Scientist: The site on this DUF1572 domain-containing protein from Gilvibacter mixes hydrophobic helical side chains with glutamines, acidic residues and loops. How does a nanobody cover the greasy parts while satisfying the polar groups around them?

The target is: MKSKELADRLREVILNGTWVANTNFKDQIQDMDFQGANLSLAGRNSIGLLAQHIHYYIAGVLEAFQSGQLTIRDKFSFDFSPFESQQQWKDFQESFWKDTEALAQIIQAMPDADLGEAFIDPKYGHMQRNIDGLIEHSYYHLGQVALLKKMIAQQNGVE

The starting nanobody is: QVQLQESGGGLVQAGGSLRLSCAASGTISGGSLMGWYRQAPGKQREWVAGILSDGYTMYADFVKGRFTISRDNAKNTVFLQMNSLKPEDTAVYYCNRRYFSKGLDETPWGKGTQVTVSS

Computed backbone of the complex, before any changes:
């Protein structure tokens, strides 16, 4: 079932897969403290900011399926403050995992025929294209997260 | 055309409970998300809770823990159990379904059922 395979690919990049990238977002960040999540090397986006960026799109698409309206805008996709506490970081992570699973559940419930139909906002093309894009965009930033994590470990003398 | 009819609203004091029902005139097919929505005076209609045909449930952050959505597929009925009601829950409550490819516009909105929570 194509919709189930798409849902599983979303779970792979965020929650539980290793097949494509040998890692996933949860694997990379679940044991990180909020100071590490906030660290910016040479003015680059922090790991925490990249995680918030990916979650922004996941939560936005989830809300669109629930409400019928897509309200997110690309210009706000990096508009997030650093985490102020370990609890705030943990709360964000829990939302990230919860929203990803909820979105995956909606995707897997789609008949395969719906994958060829218009996305909720038709200016973004077809349903499958947008789900593929979300997965592909997540892998793009997962690569950045994995690299930044290694760079931070080298700066601190930890491997 | 599937018709949806809401019932079970009423006047309750804060802290009280109500159970809303959404009866469908025909079989609700798979591939849709059944939902409860609400509209308070002067506000836009907002999503409250949703349920997939296999029973997976979702809730808006503001009602999680107080409300429970459920369905009886044999009766083509969806329910919303509302506990610990607050005055800010006062609204007309609607059920509707979303086809994943067509959105909410496919199924006409019903009259809804009024929920009024007094302090």
């Amino acid at each position: 079932m194509k919709s189930k395979e798409l849902a599983d690919r979303l779970r792979e990049v965020i929650l539980n897969g290793t097949w494509v990238a040998n890692t996933n977002f949860k694997d990379q960040i679940q044991d990180m403290d909020f100071q590490g999540a906030n660290l910016s090397l040479a003015g680059r986006n922090s790991i925490g900011l990249l995680a918030q960026h990916i979650h922004y799109y996941i939560a936005g698409v989830l809300e669109a399926f629930q409400s019928g309206q897509l309200t997110i805008r690309d210009k706000f996709s990096f508009d997030f403050s650093p985490f102020e506490s370990q609890q705030q970081w943990k709360d964000f992570q829990e939302s990230f995992w919860k929203d990803t699973e909820a979105l995956a559940q909606i995707i897997q419930a789609m008949p395969d025929a719906d994958l060829g139909e218009a996305f909720i906002d038709p200016k973004y093309g077809h349903m499958q294209r947008n789900i593929d894009g979300l997965i592909e965009h997540s892998y793009y930033h997962l690569g950045q997260v994995a690299l930044l994590k290694k760079m931070i470990a080298q700066q601190n003398g930890v491997e | 055309q599937v018709q949806l009819q809401e019932s079970g609203g009423g006047l309750v004091q804060a802290g009280g409970s109500l159970r809303l029902s959404c009866a469908a005139s025909g079989t609700i097919s798979g591939g849709s998300l059944m939902g409860w929505y609400r509209q308070a005076p002067g506000k836009q209609r907002e999503w409250v809770a949703g349920i997939l045909s296999d029973g997976y449930t979702m809730y808006a952050d503001f009602v999680k823990g107080r409300f429970t959505i459920s369905r009886d597929n044999a009766k083509n009925t969806v329910f919303l159990q509302m506990n610990s009601l607050k005055p800010e829950d006062t609204a007309v409550y609607y059920c509707n379904r979303r086809y994943f490819s067509k959105g909410l516009d496919e199924t006409p909105w019903g009259k809804g059922t009024q929920v009024t929570v007094s302090s």

Colleague: All structures and outcomes here are computed rather than measured. Numbering is sequential along each chain, not an antibody scheme. At the start, the binder's CDR2 residues L52, Y56 and M58 cover a target helix bearing A102, Q105, I106 and A109. In CDR3, F100 rests against target I106, A109 and M110, and S101 against D114 and E117. Framework residues Y37 and W47 meet target Q66.

Scientist: What does G31F/Y56K do?

Colleague: Predicted affinity falls sharply. Binder Y56 lies across target A102 and Q105, whereas lysine keeps only Q105, perhaps for lack of a broad ring. In CDR1, F31 finds no steady partner. Binder M58 also loses target A102, and F100 loses A109. Neither mutation can be blamed alone, and the starting design remains the template, the best so far.

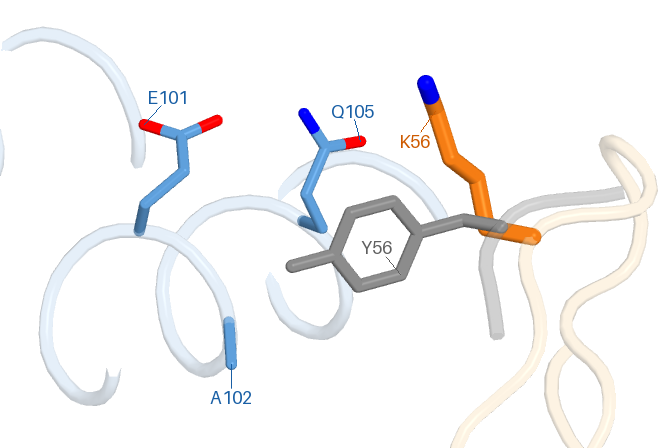
Y56K is shown near target E101, A102 and Q105, with the old side chain gray, the new one orange and target residues blue. Throughout, dashed lines are the polar contacts of just the one model drawn; the text follows the consensus of the predictions, so the two can differ.

Scientist: And Y56R/R98L?

Colleague: This candidate is expected to be a much weaker binder. It has no reliable placement on the target, so its contacts are unknown. It gives up both the tyrosine ring and a CDR3 arginine that lightly touches target F65 through G68, and either loss could matter.

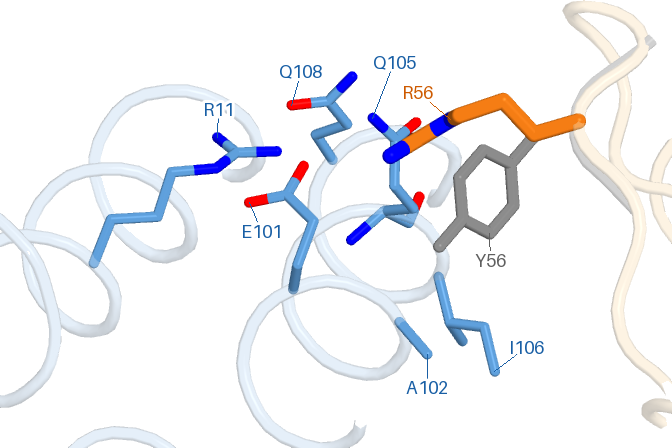
Y56R is shown with target residues including A102, Q105 and I106.

Scientist: What about M58E alone?

Colleague: Computed binding goes down steeply, with no dependable pose. Binder M58 sits against target A102 and I106. Glutamate would probably bring a charge onto that nonpolar patch, shedding water with little in return.

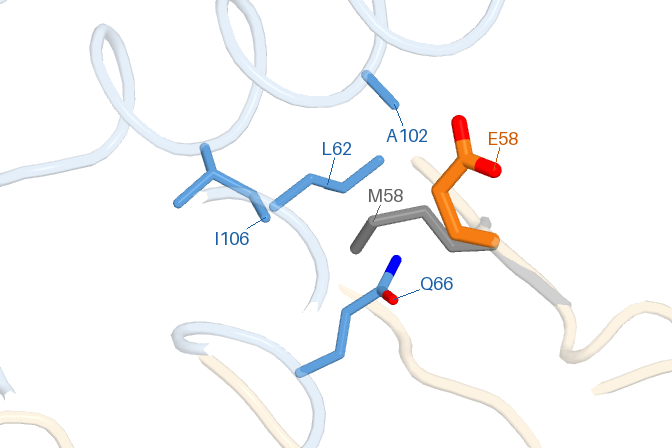
M58E is shown with target L62, Q66, A102 and I106.

Scientist: How does F100G/S101T fare in CDR3?

Colleague: It is predicted to be severely damaging, and the complex becomes uncertain. Glycine removes the ring covering target I106, A109 and M110 and may loosen the loop, while threonine adds a methyl group near D114 and E117. The missing ring is a plausible cause, though the pair doesn't isolate it.

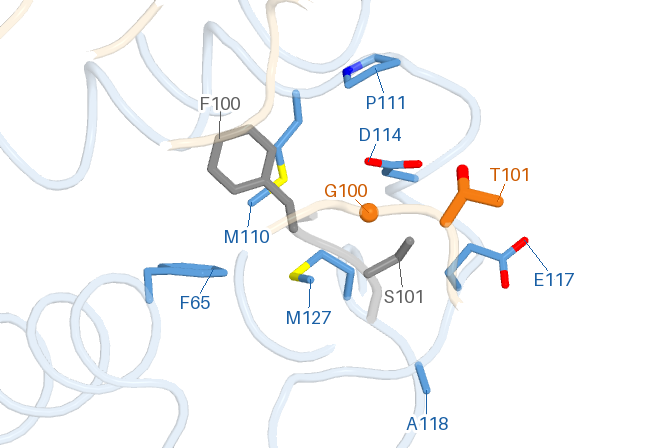
F100G/S101T is shown with target residues including F65, M110, D114 and E117.

Scientist: And G103T, further along that loop?

Colleague: Predicted affinity rises, and G103T enters the template. The glycine has no steady contact, and threonine only grazes target E117, which explains little. A branched residue may restrict the loop to a useful shape.

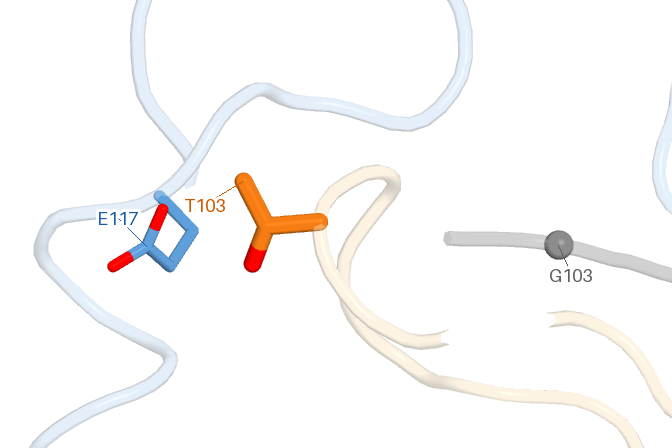
G103T is shown with target E117.

Scientist: What happens with R98K?

Colleague: Computed binding goes down by a wide margin. Arginine skims target F65, Q66, S67 and G68, and lysine skims all but G68. That small difference hardly explains the drop. Since both are positive, the inference is that arginine's reach or its flat, hydrogen-bonding guanidinium group matters beyond charge.

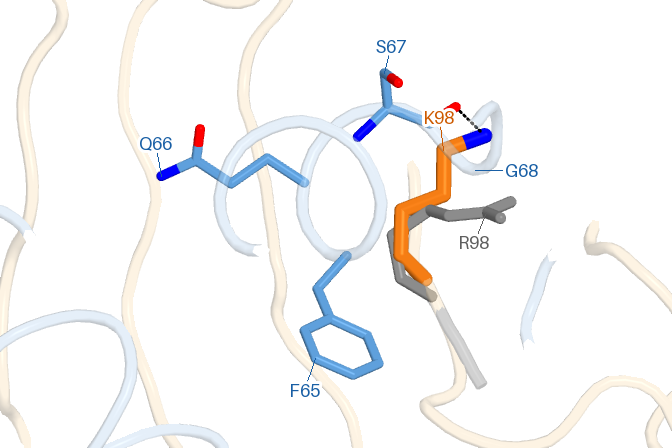
R98K is shown with target F65, Q66, S67 and G68.

Scientist: And F100Q?

Colleague: Predicted affinity falls a long way, leaving no trustworthy pose. In the template, binder F100 nestles among target F65, I106, A109 and M110. A polar amide probably suits that hydrophobic surface poorly, and this time the loss belongs to position 100 alone.

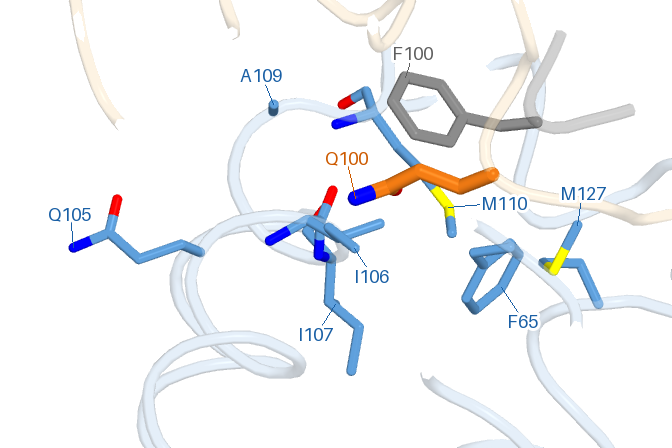
F100Q is shown with target residues including F65, I106, A109 and M110.

Scientist: What does G31L/L33I do in CDR1?

Colleague: The candidate is expected to be a weaker binder. L31 presses on target P111, which glycine only brushes, and position 33 shifts from target Q66 to F65 and I106. Elsewhere, binder L52 trades target A109 for I106, F100 trades F65 for P111, and M58 gains Q66. The new contacts apparently don't repay the rearrangement.

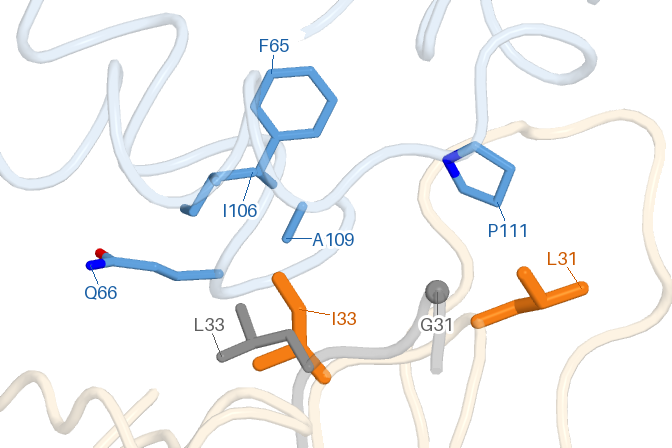
G31L/L33I is shown with target F65, Q66, I106, A109 and P111.

Scientist: How about T57P/L104I?

Colleague: Computed binding goes up, so both mutations join G103T in the template. In CDR3, L104 only grazes target D114, whereas I104 makes a backbone-to-backbone hydrogen bond with target G68. Binder L52 gains target I106, and S101 loosens from E117. Because the new bond uses the main chain, isoleucine may act by repositioning the loop. CDR2 position 57 has no steady contact before or after, but proline could stiffen it, so the credit can't be assigned.

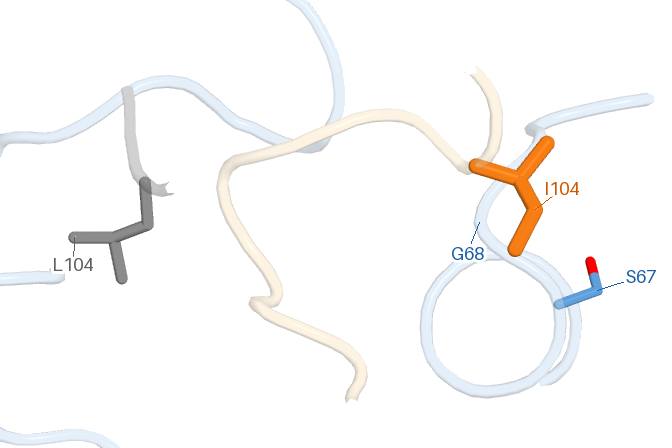
L104I is shown with target S67 and G68.

Scientist: What about L33I by itself?

Colleague: It is predicted to be tolerated, with essentially no change, and the template keeps leucine. L33 leans on target Q66, while isoleucine touches F65 and Q66 only lightly. Binder Y37 loses its hydrogen bond to the Q66 backbone, but W47 and R98 each gain one. W47 also gains target S67, and M58 loses A102. These exchanges seem to cancel. That points to G31L as the liability in the earlier pair, although the template differs.

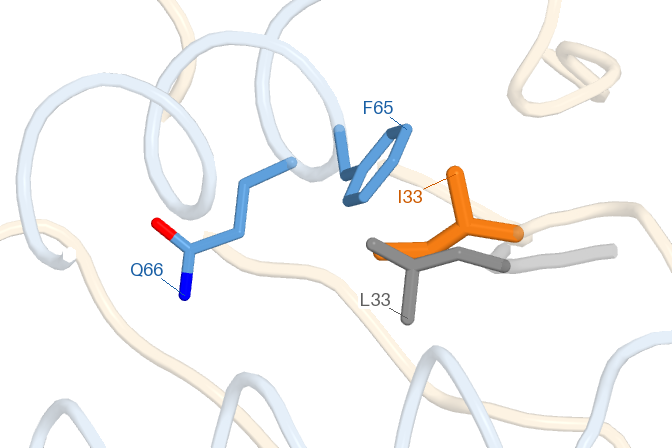
L33I is shown with target F65 and Q66.

Scientist: And D54K/K102Y?

Colleague: This pair is predicted to be very damaging, and no credible complex emerges. In the template, binder D54 in CDR2 just reaches target Q105, and K102 in CDR3 shares a main-chain hydrogen bond with target I120. Tyrosine could make that bond too, so the contacts leave the cause open. Its bulk or the charge reversal at 54 might be responsible.

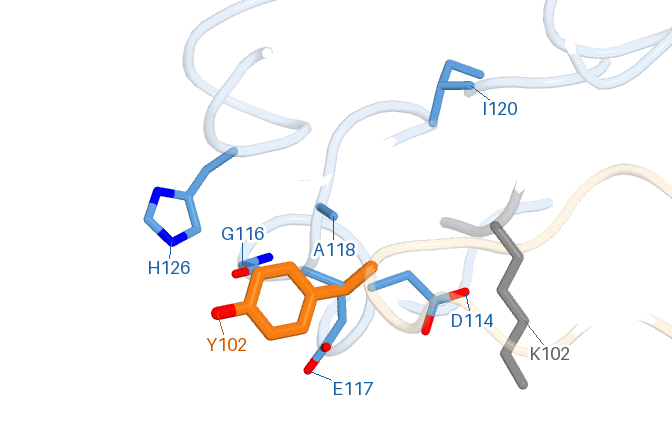
K102Y is shown with target residues including E117, A118 and I120.

Scientist: What comes of F100Y/T103I?

Colleague: Predicted affinity falls heavily. Y100 keeps target I106 and M110 but loses F65. The template's F100 and T103 both hydrogen-bond through their backbones to that of target I120, and both bonds disappear, leaving I103 without a steady contact. The added hydroxyl may fit the hydrophobic patch poorly, or isoleucine may shift the loop.

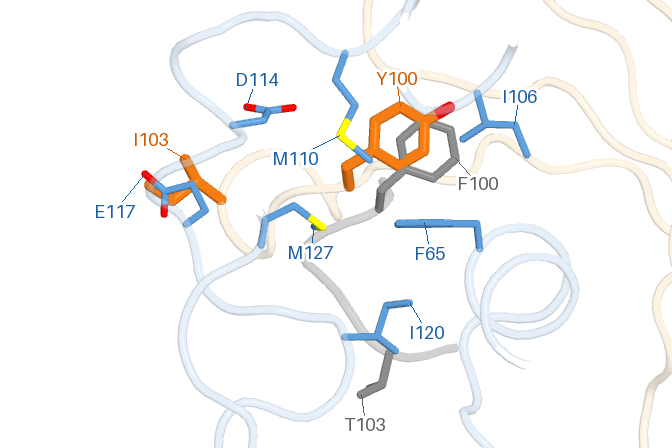
F100Y/T103I is shown with target residues including F65, I106, M110 and I120.

Scientist: And G31R/S101G?

Colleague: Computed binding goes down. R31 settles against target P111. Binder S101 lightly touches target E117, A118, I120 and M127, while glycine brushes only D114 and E117. Binder F100 again loses target F65. Either bulk at 31 or extra flexibility at 101 could be unseating the ring.

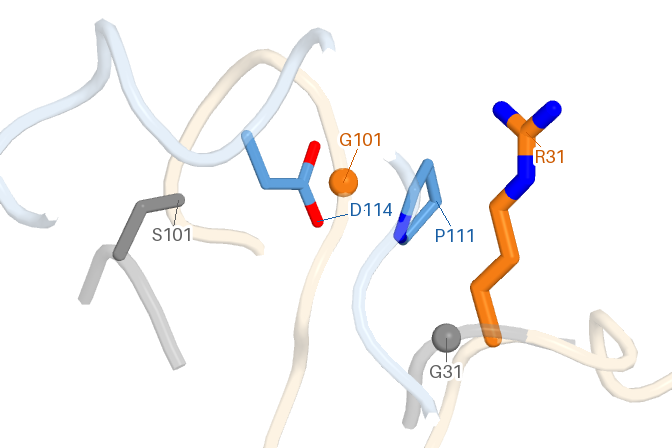
G31R/S101G is shown with target P111 and D114.

Scientist: What does S53I/D54S do in CDR2?

Colleague: The candidate is expected to be a stronger binder and becomes the template. Local contacts don't explain it, since position 53 still has no steady partner and 54 still just reaches target Q105. The gains lie in the framework, where Y37 hydrogen-bonds to the backbone of target S67, and W47 bonds to that of Q66 and rests on S67. Binder M58 loses target A102. Together, the mutations may adjust how the nanobody sits.

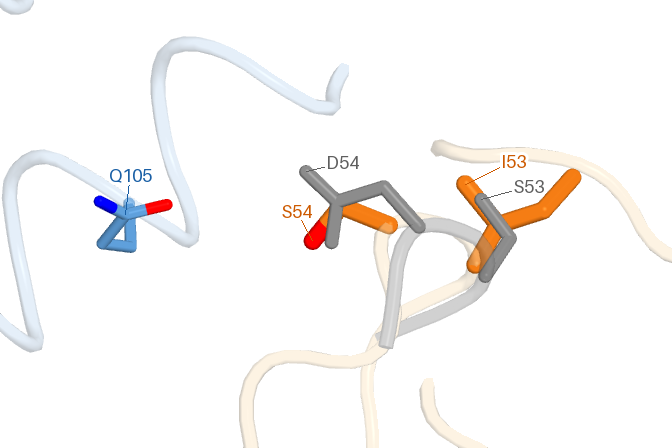
S53I/D54S is shown with target Q105.

Scientist: How does Y56H fare?

Colleague: Predicted affinity falls markedly. Like lysine earlier, histidine keeps target Q105 but loses A102, and binder Y37 loses its bond to target S67. A smaller, more polar ring apparently can't replace tyrosine's coverage of the helix.

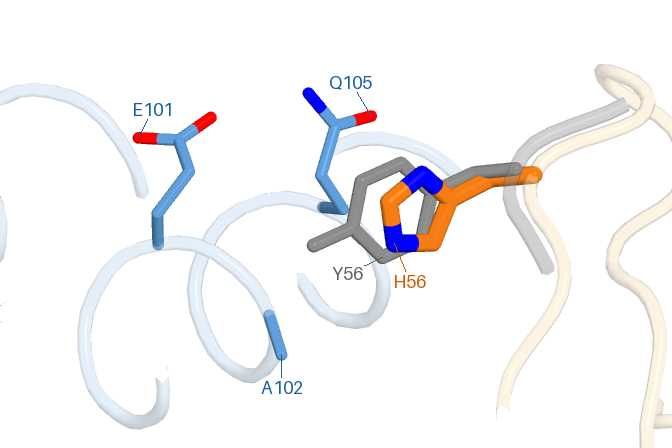
Y56H is shown with target E101, A102 and Q105.

Scientist: And Y56H/R98H?

Colleague: Computed binding goes far down against the template, with no reliable pose. Besides losing the tyrosine, this removes an arginine that now hydrogen-bonds to the backbones of target F65 and Q66 and lies against G68. Histidine is probably too short to do that, but Y56H is damaging alone, so the share of R98H is unknown.

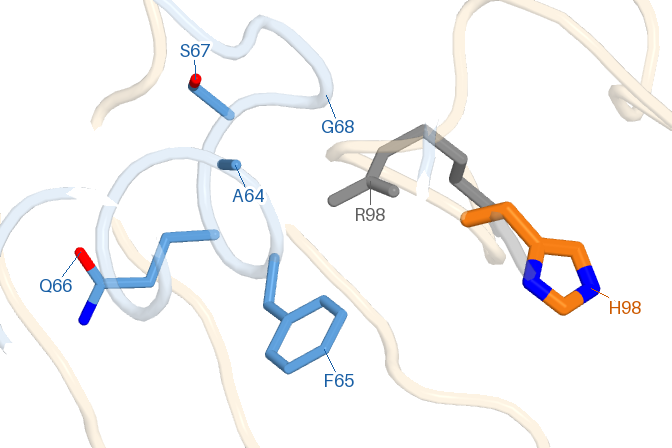
R98H is shown with target A64, F65, Q66, S67 and G68.

Scientist: Which design is best overall?

Colleague: The one carrying S53I/D54S/T57P/G103T/L104I. Its predicted binding is far better than the starting design's, and its interface is modelled with confidence.

Its sequence is: QVQLQESGGGLVQAGGSLRLSCAASGTISGGSLMGWYRQAPGKQREWVAGILISGYPMYADFVKGRFTISRDNAKNTVFLQMNSLKPEDTAVYYCNRRYFSKTIDETPWGKGTQVTVSS

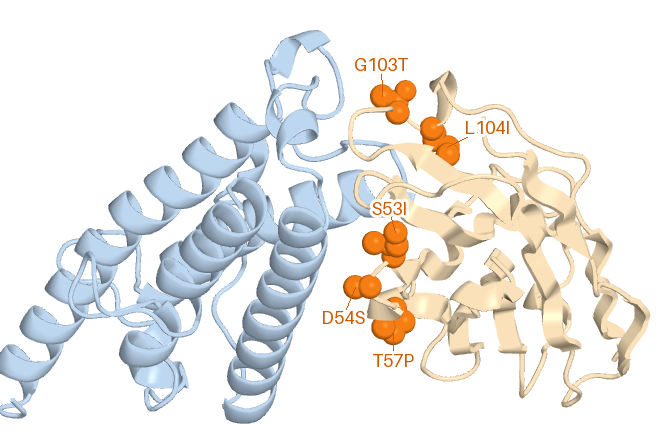
The whole final complex is shown with the target pale blue, the binder pale orange and side chains that differ from the start as orange spheres.

Scientist: So what does this target want from a binder?

Colleague: On the helical surface, the predictions favor aromatic and nonpolar binder side chains: phenylalanine at 100 against target F65, I106 and M110, tyrosine at 56 across A102 and Q105, and methionine at 58 against Q66 and I106. Binder L52, never varied, adds cover over target Q105 and I106.

Along target F65 to G68, they favor hydrogen bonds to the backbone, supplied by the binder's R98, Y37, W47 and the main chain of I104. They also favor threonine at 103, which ends up against target I120, and the pairs S53I/D54S and T57P/L104I, which may work through loop shape. Position 33 accepts leucine or isoleucine.

They disfavor a negative charge at 58, a polar amide at 100, and even the seemingly mild Y56H and R98K. Large residues at 31 and the pair D54K/K102Y also look best avoided, though that evidence comes only from combined mutations.